# Nanobody design against a DUF4258 domain-containing protein

The starting design was a 121-residue nanobody modelled against a DUF4258 domain-containing protein from Candidatus Kaiserbacteria. All structures and binding effects described here were predicted by computation, and none was measured.

Target sequence: MKIEFTNHAQRRMRERNLSRRQLERFVSKPDSVEVSSKNSLRFLLKKRYRHRTSGKDHLLMAICERHGDVLVVVTIVDTSQIRKYS

Starting nanobody: QVQLQESGGGLVQAGGSLRLSCAASGRTSSLTAMGWFRQAPGTEREFVAAILRDDGSAYYADSVKGRFTISIDKAKNTVYLQMNSLKPEDTAVYYCAASDSRFPLFEYSYWGQGTQVTVSS

Structure prediction before any mutation:
Amino acid sequence: MKIEFTNHAQRRMRERNLSRRQLERFVSKPDSVEVSSKNSLRFLLKKRYRHRTSGKDHLLMAICERHGDVLVVVTIVDTSQIRKYS
Amino acid sequence: QVQLQESGGGLVQAGGSLRLSCAASGRTSSLTAMGWFRQAPGTEREFVAAILRDDGSAYYADSVKGRFTISIDKAKNTVYLQMNSLKPEDTAVYYCAASDSRFPLFEYSYWGQGTQVTVSS
Repeated sequence: MKIEFTNHAQRRMRERNLSRRQLERFVSKPDSVEVSSKNSLRFLLKKRYRHRTSGKDHLLMAICERHGDVLVVVTIVDTSQIRKYS
Repeated sequence: QVQLQESGGGLVQAGGSLRLSCAASGRTSSLTAMGWFRQAPGTEREFVAAILRDDGSAYYADSVKGRFTISIDKAKNTVYLQMNSLKPEDTAVYYCAASDSRFPLFEYSYWGQGTQVTVSS
């Protein structure tokens, strides 16, 4: 299975200083995976991590879609508002 | 080439417990995850639980969190699903699944024959 990133996801990664390698590790081992009730090929991934620059815990979230042998990362969110999204 | 054999299904009263087992054989060294799915009549097959082979990280559907526990015995290439506090809604055929994907939570290439779990009131 291949992983691809939309232009939107790539822009979000640059804005958050997140590398492709970090996202691949995240997608391989999230803390949780939720499947969309509207589209069984669409997934919400979450992982709590320590954000080194701020020294705070952050929640990394990704929307992924499976298209055959390709998993597409559609968008990412990196937030310190962990309770709001937990 | 991996073969999966489930066992441990049956009939149990609501509130009861069952333990499912799934033994993997064949070329098991390539496996990255094993897990369980279930399907009730007239529904799509749904994810129940999965465990990563390398570090034992476990993932659960919300409907089973706190009631079901997945575990793995790497030496036996066997995954277990301990099902506690069973409800009639848990009635389904349970399928063992295994992945050799780098992204194992999204692709399962190997499937067992299924084992029936029936929870009566």

Residues are numbered sequentially along each chain, without an antibody numbering scheme. The nanobody approached through CDR2 and CDR3. In CDR2, Leu52, Asp54 and Asp55 gathered around target Lys29, and Tyr59 lay against target Pro30 and Asp31. In CDR3, Arg102 paired with target Glu24, while Phe103 and Phe106 covered a largely hydrophobic surface around target Met1 and Val27.

Each candidate was made from the best design so far, called the parent, and compared with it.

## 1. Asp54→Trp and Pro104→Asn

With Asp54→Trp in CDR2 and Pro104→Asn in CDR3, predicted binding was much weaker, and no reliable pose emerged. Asp54 had formed a salt bridge with target Lys29, which tryptophan cannot replace. Pro104 had only grazed target Ser28, though it may have shaped the loop. Either replacement could have been responsible.

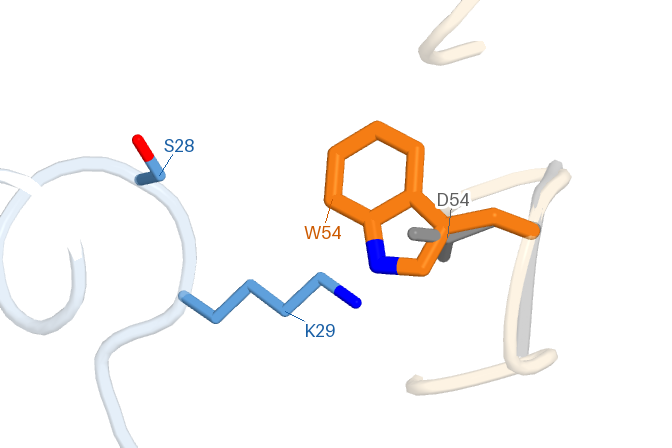
Asp54→Trp laid onto the parent's pose near target Ser28 and Lys29, with the old side chain gray, the new one orange and target residues blue. Throughout, dashed lines are the polar contacts of just the one model drawn; the discussion ignores those that don't recur across predictions.

## 2. Glu107→Met

The modelled interface deteriorated sharply with Glu107→Met in CDR3, leaving the pose uncertain. The glutamate had rested against target Met1 and Arg66, close to the like charge of target Asp69. Methionine removed that repulsion, but a nonpolar side chain may have been a poor match for such charged surroundings.

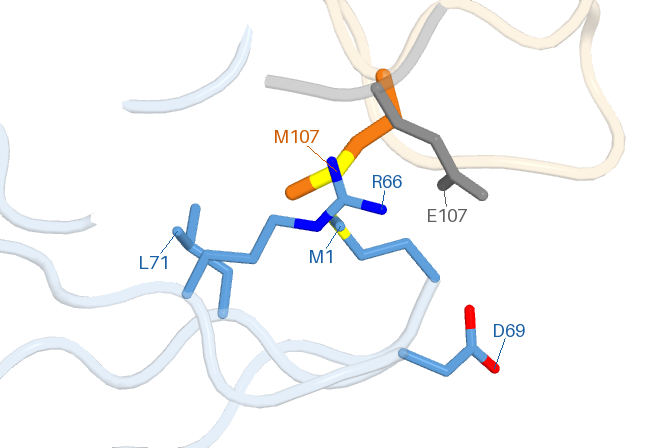
Glu107→Met laid onto the parent's pose beside target Met1, Arg66, Asp69 and Leu71.

## 3. Asp54→Asn and Arg102→Tyr

Asp54→Asn with Arg102→Tyr greatly reduced predicted binding, and the nanobody could not be placed with confidence. Asp54 had paired with target Lys29, and Arg102 with target Glu24. Both replacements were neutral, so lost charge pairing was a plausible cause, although their separate effects were not resolved.

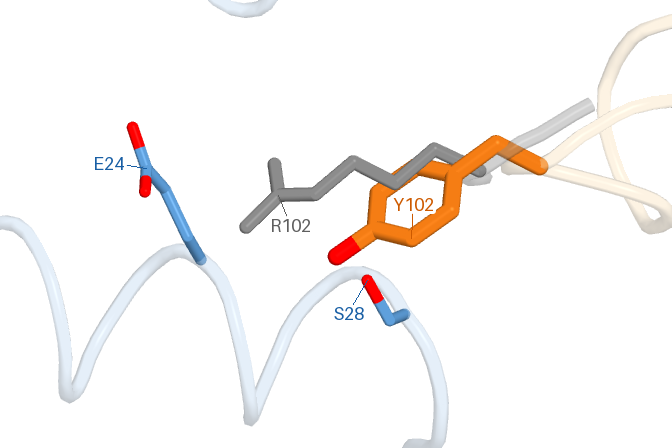
Arg102→Tyr with target Glu24 and Ser28.

## 4. Arg102→Glu and Leu105→Val

Combining Arg102→Glu and Leu105→Val in CDR3 gave far weaker predicted binding and no dependable pose. In the parent's arrangement, Glu102 would have faced the like charge of target Glu24, where there had been a salt bridge. The shorter valine may also have fallen short of target Pro30, which Leu105 had touched.

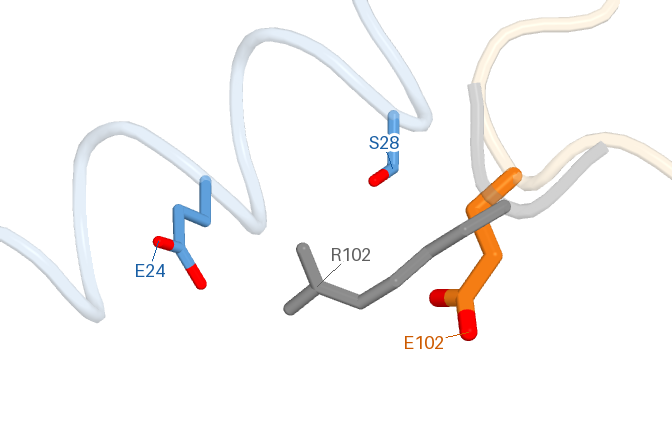
Arg102→Glu laid onto the parent's pose near target Glu24 and Ser28.

## 5. Asp55→Pro and Tyr59→Arg

After Asp55→Pro and Tyr59→Arg in CDR2, the modelled interface deteriorated severely and its geometry was uncertain. Proline removed the charge that Asp55 had offered target Lys29, and it restricts the backbone. Arginine lacked the ring with which Tyr59 had lain against target Pro30 and Asp31 while hydrogen-bonding to the Pro30 backbone. Either loss may have mattered.

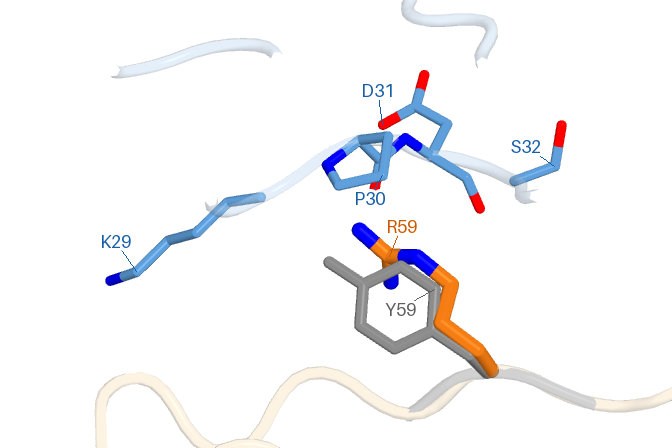
Tyr59→Arg laid onto the parent's pose along target Lys29, Pro30, Asp31 and Ser32.

## 6. Arg102→Tyr

Arg102→Tyr alone made predicted binding much weaker, without a trustworthy pose. Arg102 had made a salt bridge to target Glu24 and a backbone hydrogen bond to target Ser28. Tyrosine could in principle keep the backbone bond, so the missing positive charge was the likelier cause. This replacement could have accounted for candidate 3 by itself.

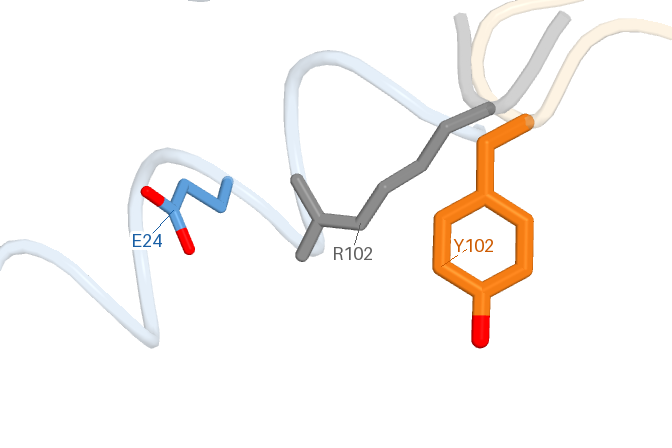
Arg102→Tyr beside target Glu24.

## 7. Leu52→Ser

Predicted binding was greatly reduced by Leu52→Ser in CDR2, and no convincing pose was found. Leu52 had leaned against target Lys29. Lysine has a long hydrocarbon stem beneath its charged tip, and the small, polar serine probably could not cover it as leucine had.

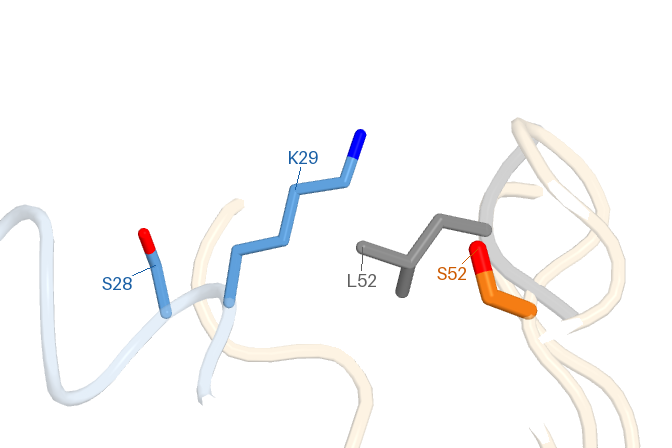
Leu52→Ser near target Ser28 and Lys29.

## 8. Thr32→Tyr and Phe106→Tyr

With Thr32→Tyr in CDR1 and Phe106→Tyr in CDR3, the modelled interface improved, and both were carried forward in the new parent. Tyr106 kept the phenylalanine's packing against target Val27, Phe43, Leu45 and Leu71, and its backbone hydrogen bond to target Arg66. It lost contact with target Met1 but gained a hydrogen bond to the Val27 backbone, presumably through its hydroxyl. Elsewhere, the Arg102 backbone bond to target Ser28 disappeared.

Nanobody position 32 made no steady contact before or after. That made Tyr106 the more obvious explanation, but neither replacement was tested alone.

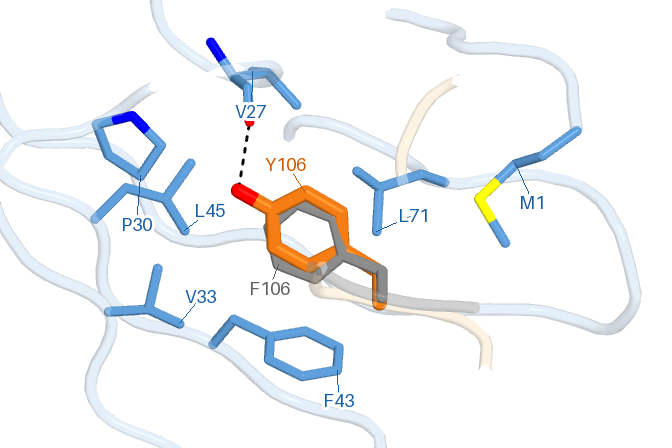
Phe106→Tyr among target Met1, Val27, Pro30, Val33, Phe43, Leu45 and Leu71.

## 9. Tyr106→Leu and Glu107→Leu

Tyr106→Leu together with Glu107→Leu left predicted binding far weaker and the pose unresolved. Leu106 was still hydrophobic, but lacked tyrosine's broad ring and any side-chain group to bond with the target Val27 backbone. Glu107 had been touching target Met1, and leucine there repeated the nonpolar chemistry of candidate 2. Both may have contributed.

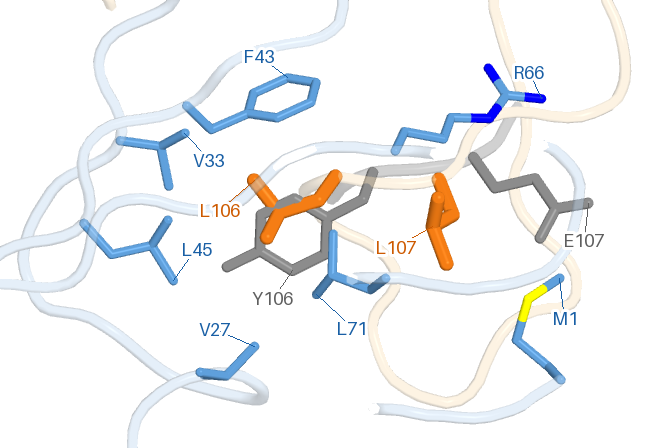
Tyr106→Leu and Glu107→Leu with target Met1, Val27, Val33, Phe43, Leu45, Arg66 and Leu71.

## 10. Tyr106→Asp

The single replacement Tyr106→Asp caused the modelled interface to deteriorate drastically, with no reliable placement. The tyrosine had sat among target Val27, Phe43, Leu45 and Leu71. Aspartate would have left much of that space empty and put a charge in nonpolar surroundings, which probably explained the loss.

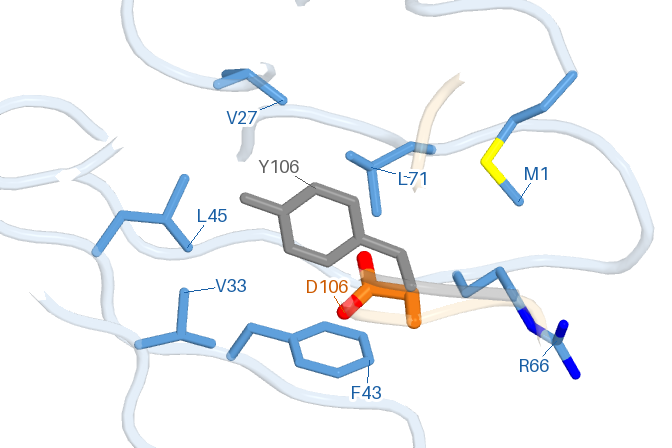
Tyr106→Asp laid onto the parent's pose among target Met1, Val27, Val33, Phe43, Leu45, Arg66 and Leu71.

## 11. Tyr59→Asn

With Tyr59→Asn, predicted binding was much reduced and the pose became doubtful. Tyr59 had stretched along target Pro30, Asp31 and Ser32, hydrogen-bonding to the Pro30 backbone. Asparagine can also form hydrogen bonds, but it probably lacked the reach and flat surface that this stretch required.

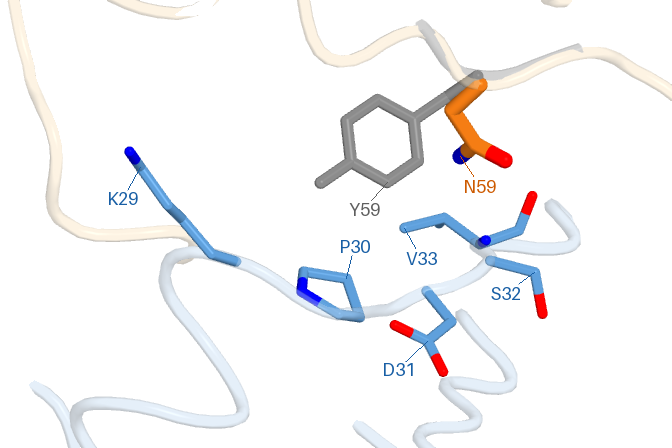
Tyr59→Asn laid onto the parent's pose along target Lys29, Pro30, Asp31, Ser32 and Val33.

## 12. Asp55→Pro and Leu105→Phe

Asp55→Pro paired with Leu105→Phe gave much weaker predicted binding, and the complex had no well-defined arrangement. Proline again removed the Asp55 salt bridge to target Lys29. Phenylalanine may have been too bulky where Leu105 had met target Pro30, but the accompanying proline prevented a separate judgment.

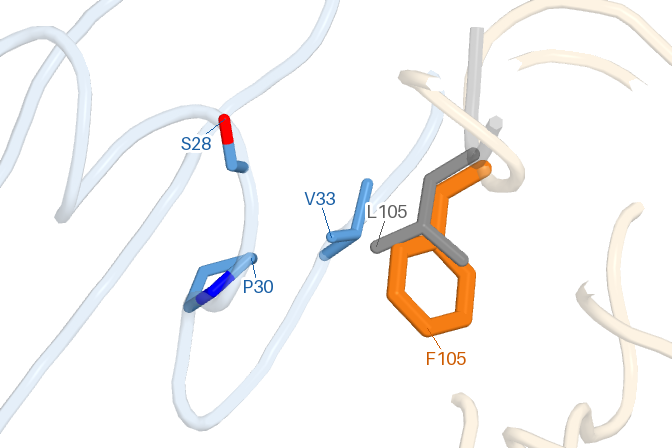
Leu105→Phe near target Ser28, Pro30 and Val33.

## 13. Phe103→Tyr and Pro104→Gly

The modelled interface deteriorated greatly with Phe103→Tyr and Pro104→Gly in CDR3, and no pose could be trusted. Phe103 had covered target Met1, Ile3 and Val27, while Pro104 had made no lasting contact. Tyrosine added a hydroxyl and glycine allowed more backbone freedom, but the contacts did not explain so large a loss.

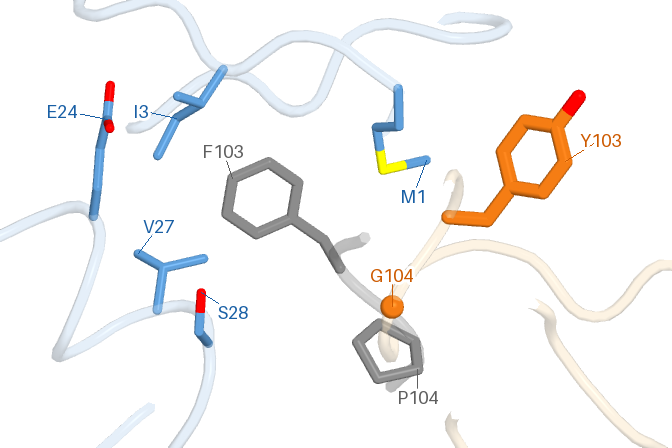
Phe103→Tyr and Pro104→Gly laid onto the parent's pose near target Met1, Ile3, Glu24, Val27 and Ser28.

## 14. Ser101→Ala and Leu105→Ala

Ser101→Ala and Leu105→Ala in CDR3 together reduced predicted binding steeply, leaving the nanobody's position uncertain. Ser101 had only brushed target Met1, whereas Leu105 had rested on target Pro30. Losing the leucine's hydrophobic bulk seemed the likelier cause, though a role for the serine was not excluded.

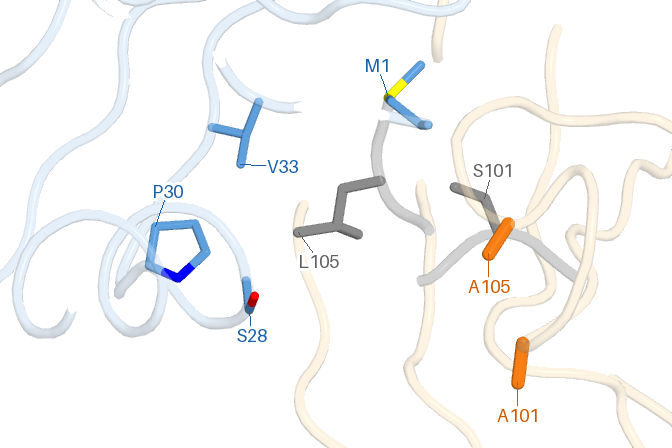
Leu105→Ala and Ser101→Ala laid onto the parent's pose near target Met1, Ser28, Pro30 and Val33.

## 15. Glu107→Asn

Predicted binding was stronger with Glu107→Asn, and this candidate became the parent, retaining Tyr32 and Tyr106. Asn107 kept the contact with target Met1 and added a hydrogen bond to target Arg66. Nanobody Phe103 also gained contact with target Glu24. Since methionine had fared poorly at position 107, removing the negative charge was probably not enough. The site seemed to favor a neutral side chain that could still hydrogen-bond.

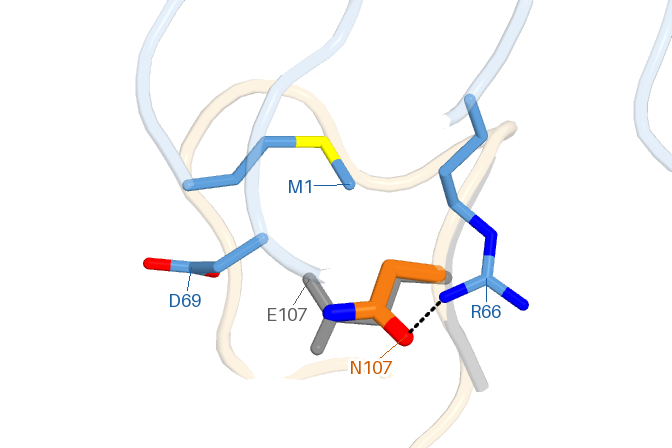
Glu107→Asn beside target Met1, Arg66 and Asp69.

## 16. Phe103→Tyr

Phe103→Tyr left predicted binding essentially unchanged, and the parent was kept. Tyrosine preserved the packing against target Met1, Ile3, Val27 and Ser28, lost the contact with target Glu24, and made no hydrogen bond to the target. Its tolerance here suggested that the loss in candidate 13 depended on the accompanying glycine or on that earlier parent.

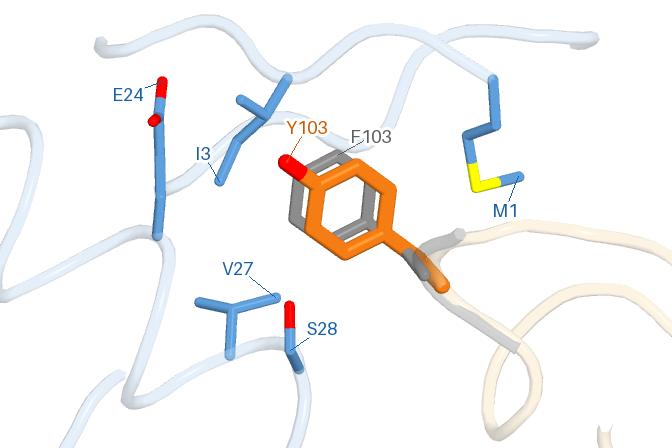
Phe103→Tyr among target Met1, Ile3, Glu24, Val27 and Ser28.

## 17. Phe103→Trp and Pro104→Gly

Phe103→Trp with Pro104→Gly improved predicted binding, and both were carried forward. Trp103 met the same target residues as phenylalanine had (Met1, Ile3, Glu24, Val27 and Ser28), while Gly104 gave up the proline's faint touch on Ser28. Elsewhere, nanobody Tyr32 gained a hydrogen bond to the target Ser28 backbone, and Tyr106 reached target Val33.

The larger ring may have covered the surface better, with glycine letting the loop adjust, but neither replacement was isolated. Given candidate 13, the effect of glycine appeared to depend on the residues around it.

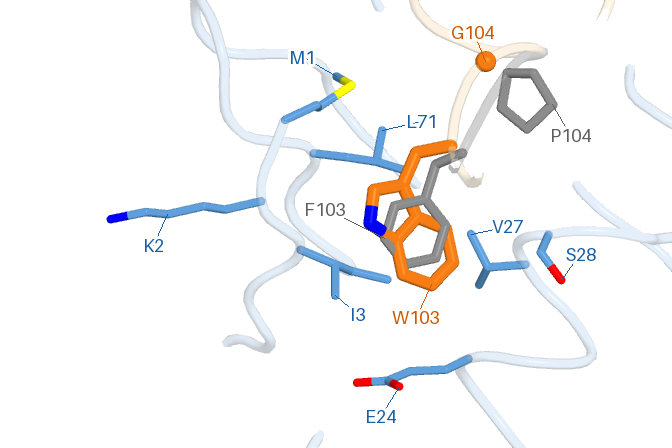
Phe103→Trp and Pro104→Gly with target Met1, Lys2, Ile3, Glu24, Val27, Ser28 and Leu71.

## 18. Ser101→His and Tyr106→Asp

With Ser101→His and Tyr106→Asp, predicted binding was far weaker and no credible pose remained. Aspartate again removed the ring from the hydrophobic patch around target Phe43 and Leu45, along with the hydrogen bond to the target Val27 backbone. It had been very damaging alone in candidate 10, so little could be inferred about histidine, which replaced a serine in only marginal contact with target Met1.

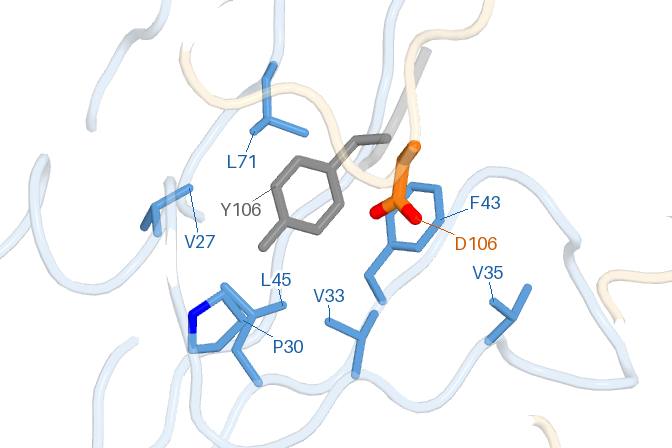
Tyr106→Asp laid onto the parent's pose among target Val27, Pro30, Val33, Val35, Phe43, Leu45 and Leu71.

## The resulting design

Candidate 17 was the best overall, carrying Thr32→Tyr, Phe103→Trp, Pro104→Gly, Phe106→Tyr and Glu107→Asn. Its predicted binding was much stronger than that of the starting design, and its interface was modelled with confidence. That interface also included framework Phe47 against target Val35.

Final nanobody: QVQLQESGGGLVQAGGSLRLSCAASGRTSSLYAMGWFRQAPGTEREFVAAILRDDGSAYYADSVKGRFTISIDKAKNTVYLQMNSLKPEDTAVYYCAASDSRWGLYNYSYWGQGTQVTVSS

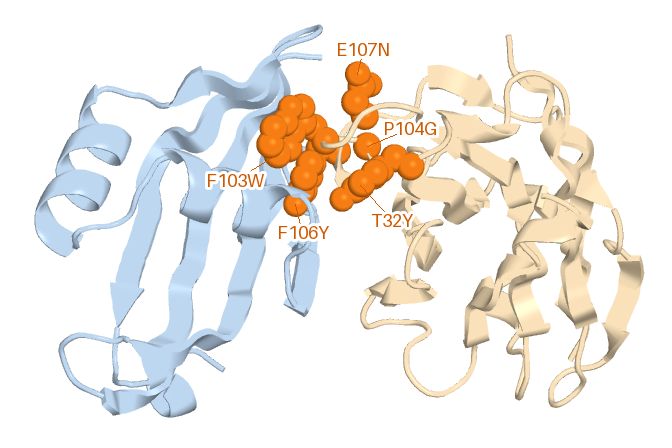
The whole final complex, with the target pale blue, the nanobody pale orange and side chains that differ from the start as orange spheres.

## What the predictions favored

The predictions favored aromatic side chains at nanobody positions 103 and 106. Tyr106 filled the patch formed by target Val27, Val33, Phe43, Leu45 and Leu71 and hydrogen-bonded to the Val27 backbone. Position 103, over target Met1, Ile3 and Val27, accepted phenylalanine or tyrosine, and the best design paired tryptophan there with Gly104. Position 107 did best with a neutral, polar asparagine facing target Arg66.

Around this core, the models favored keeping Arg102 opposite target Glu24, Leu52 against target Lys29, and Tyr59 along target Pro30 to Val33. Asp54 and Asp55, paired with target Lys29, and Leu105, on target Pro30, also looked worth keeping, although they were only replaced in combinations. Tyr32 supplied a hydrogen bond to the target Ser28 backbone, but its own benefit was untested.

The clearest things to avoid, by these predictions, were a small charged residue at position 106, a nonpolar one at 107, loss of the positive charge at 102, and small polar residues at 52 or 59.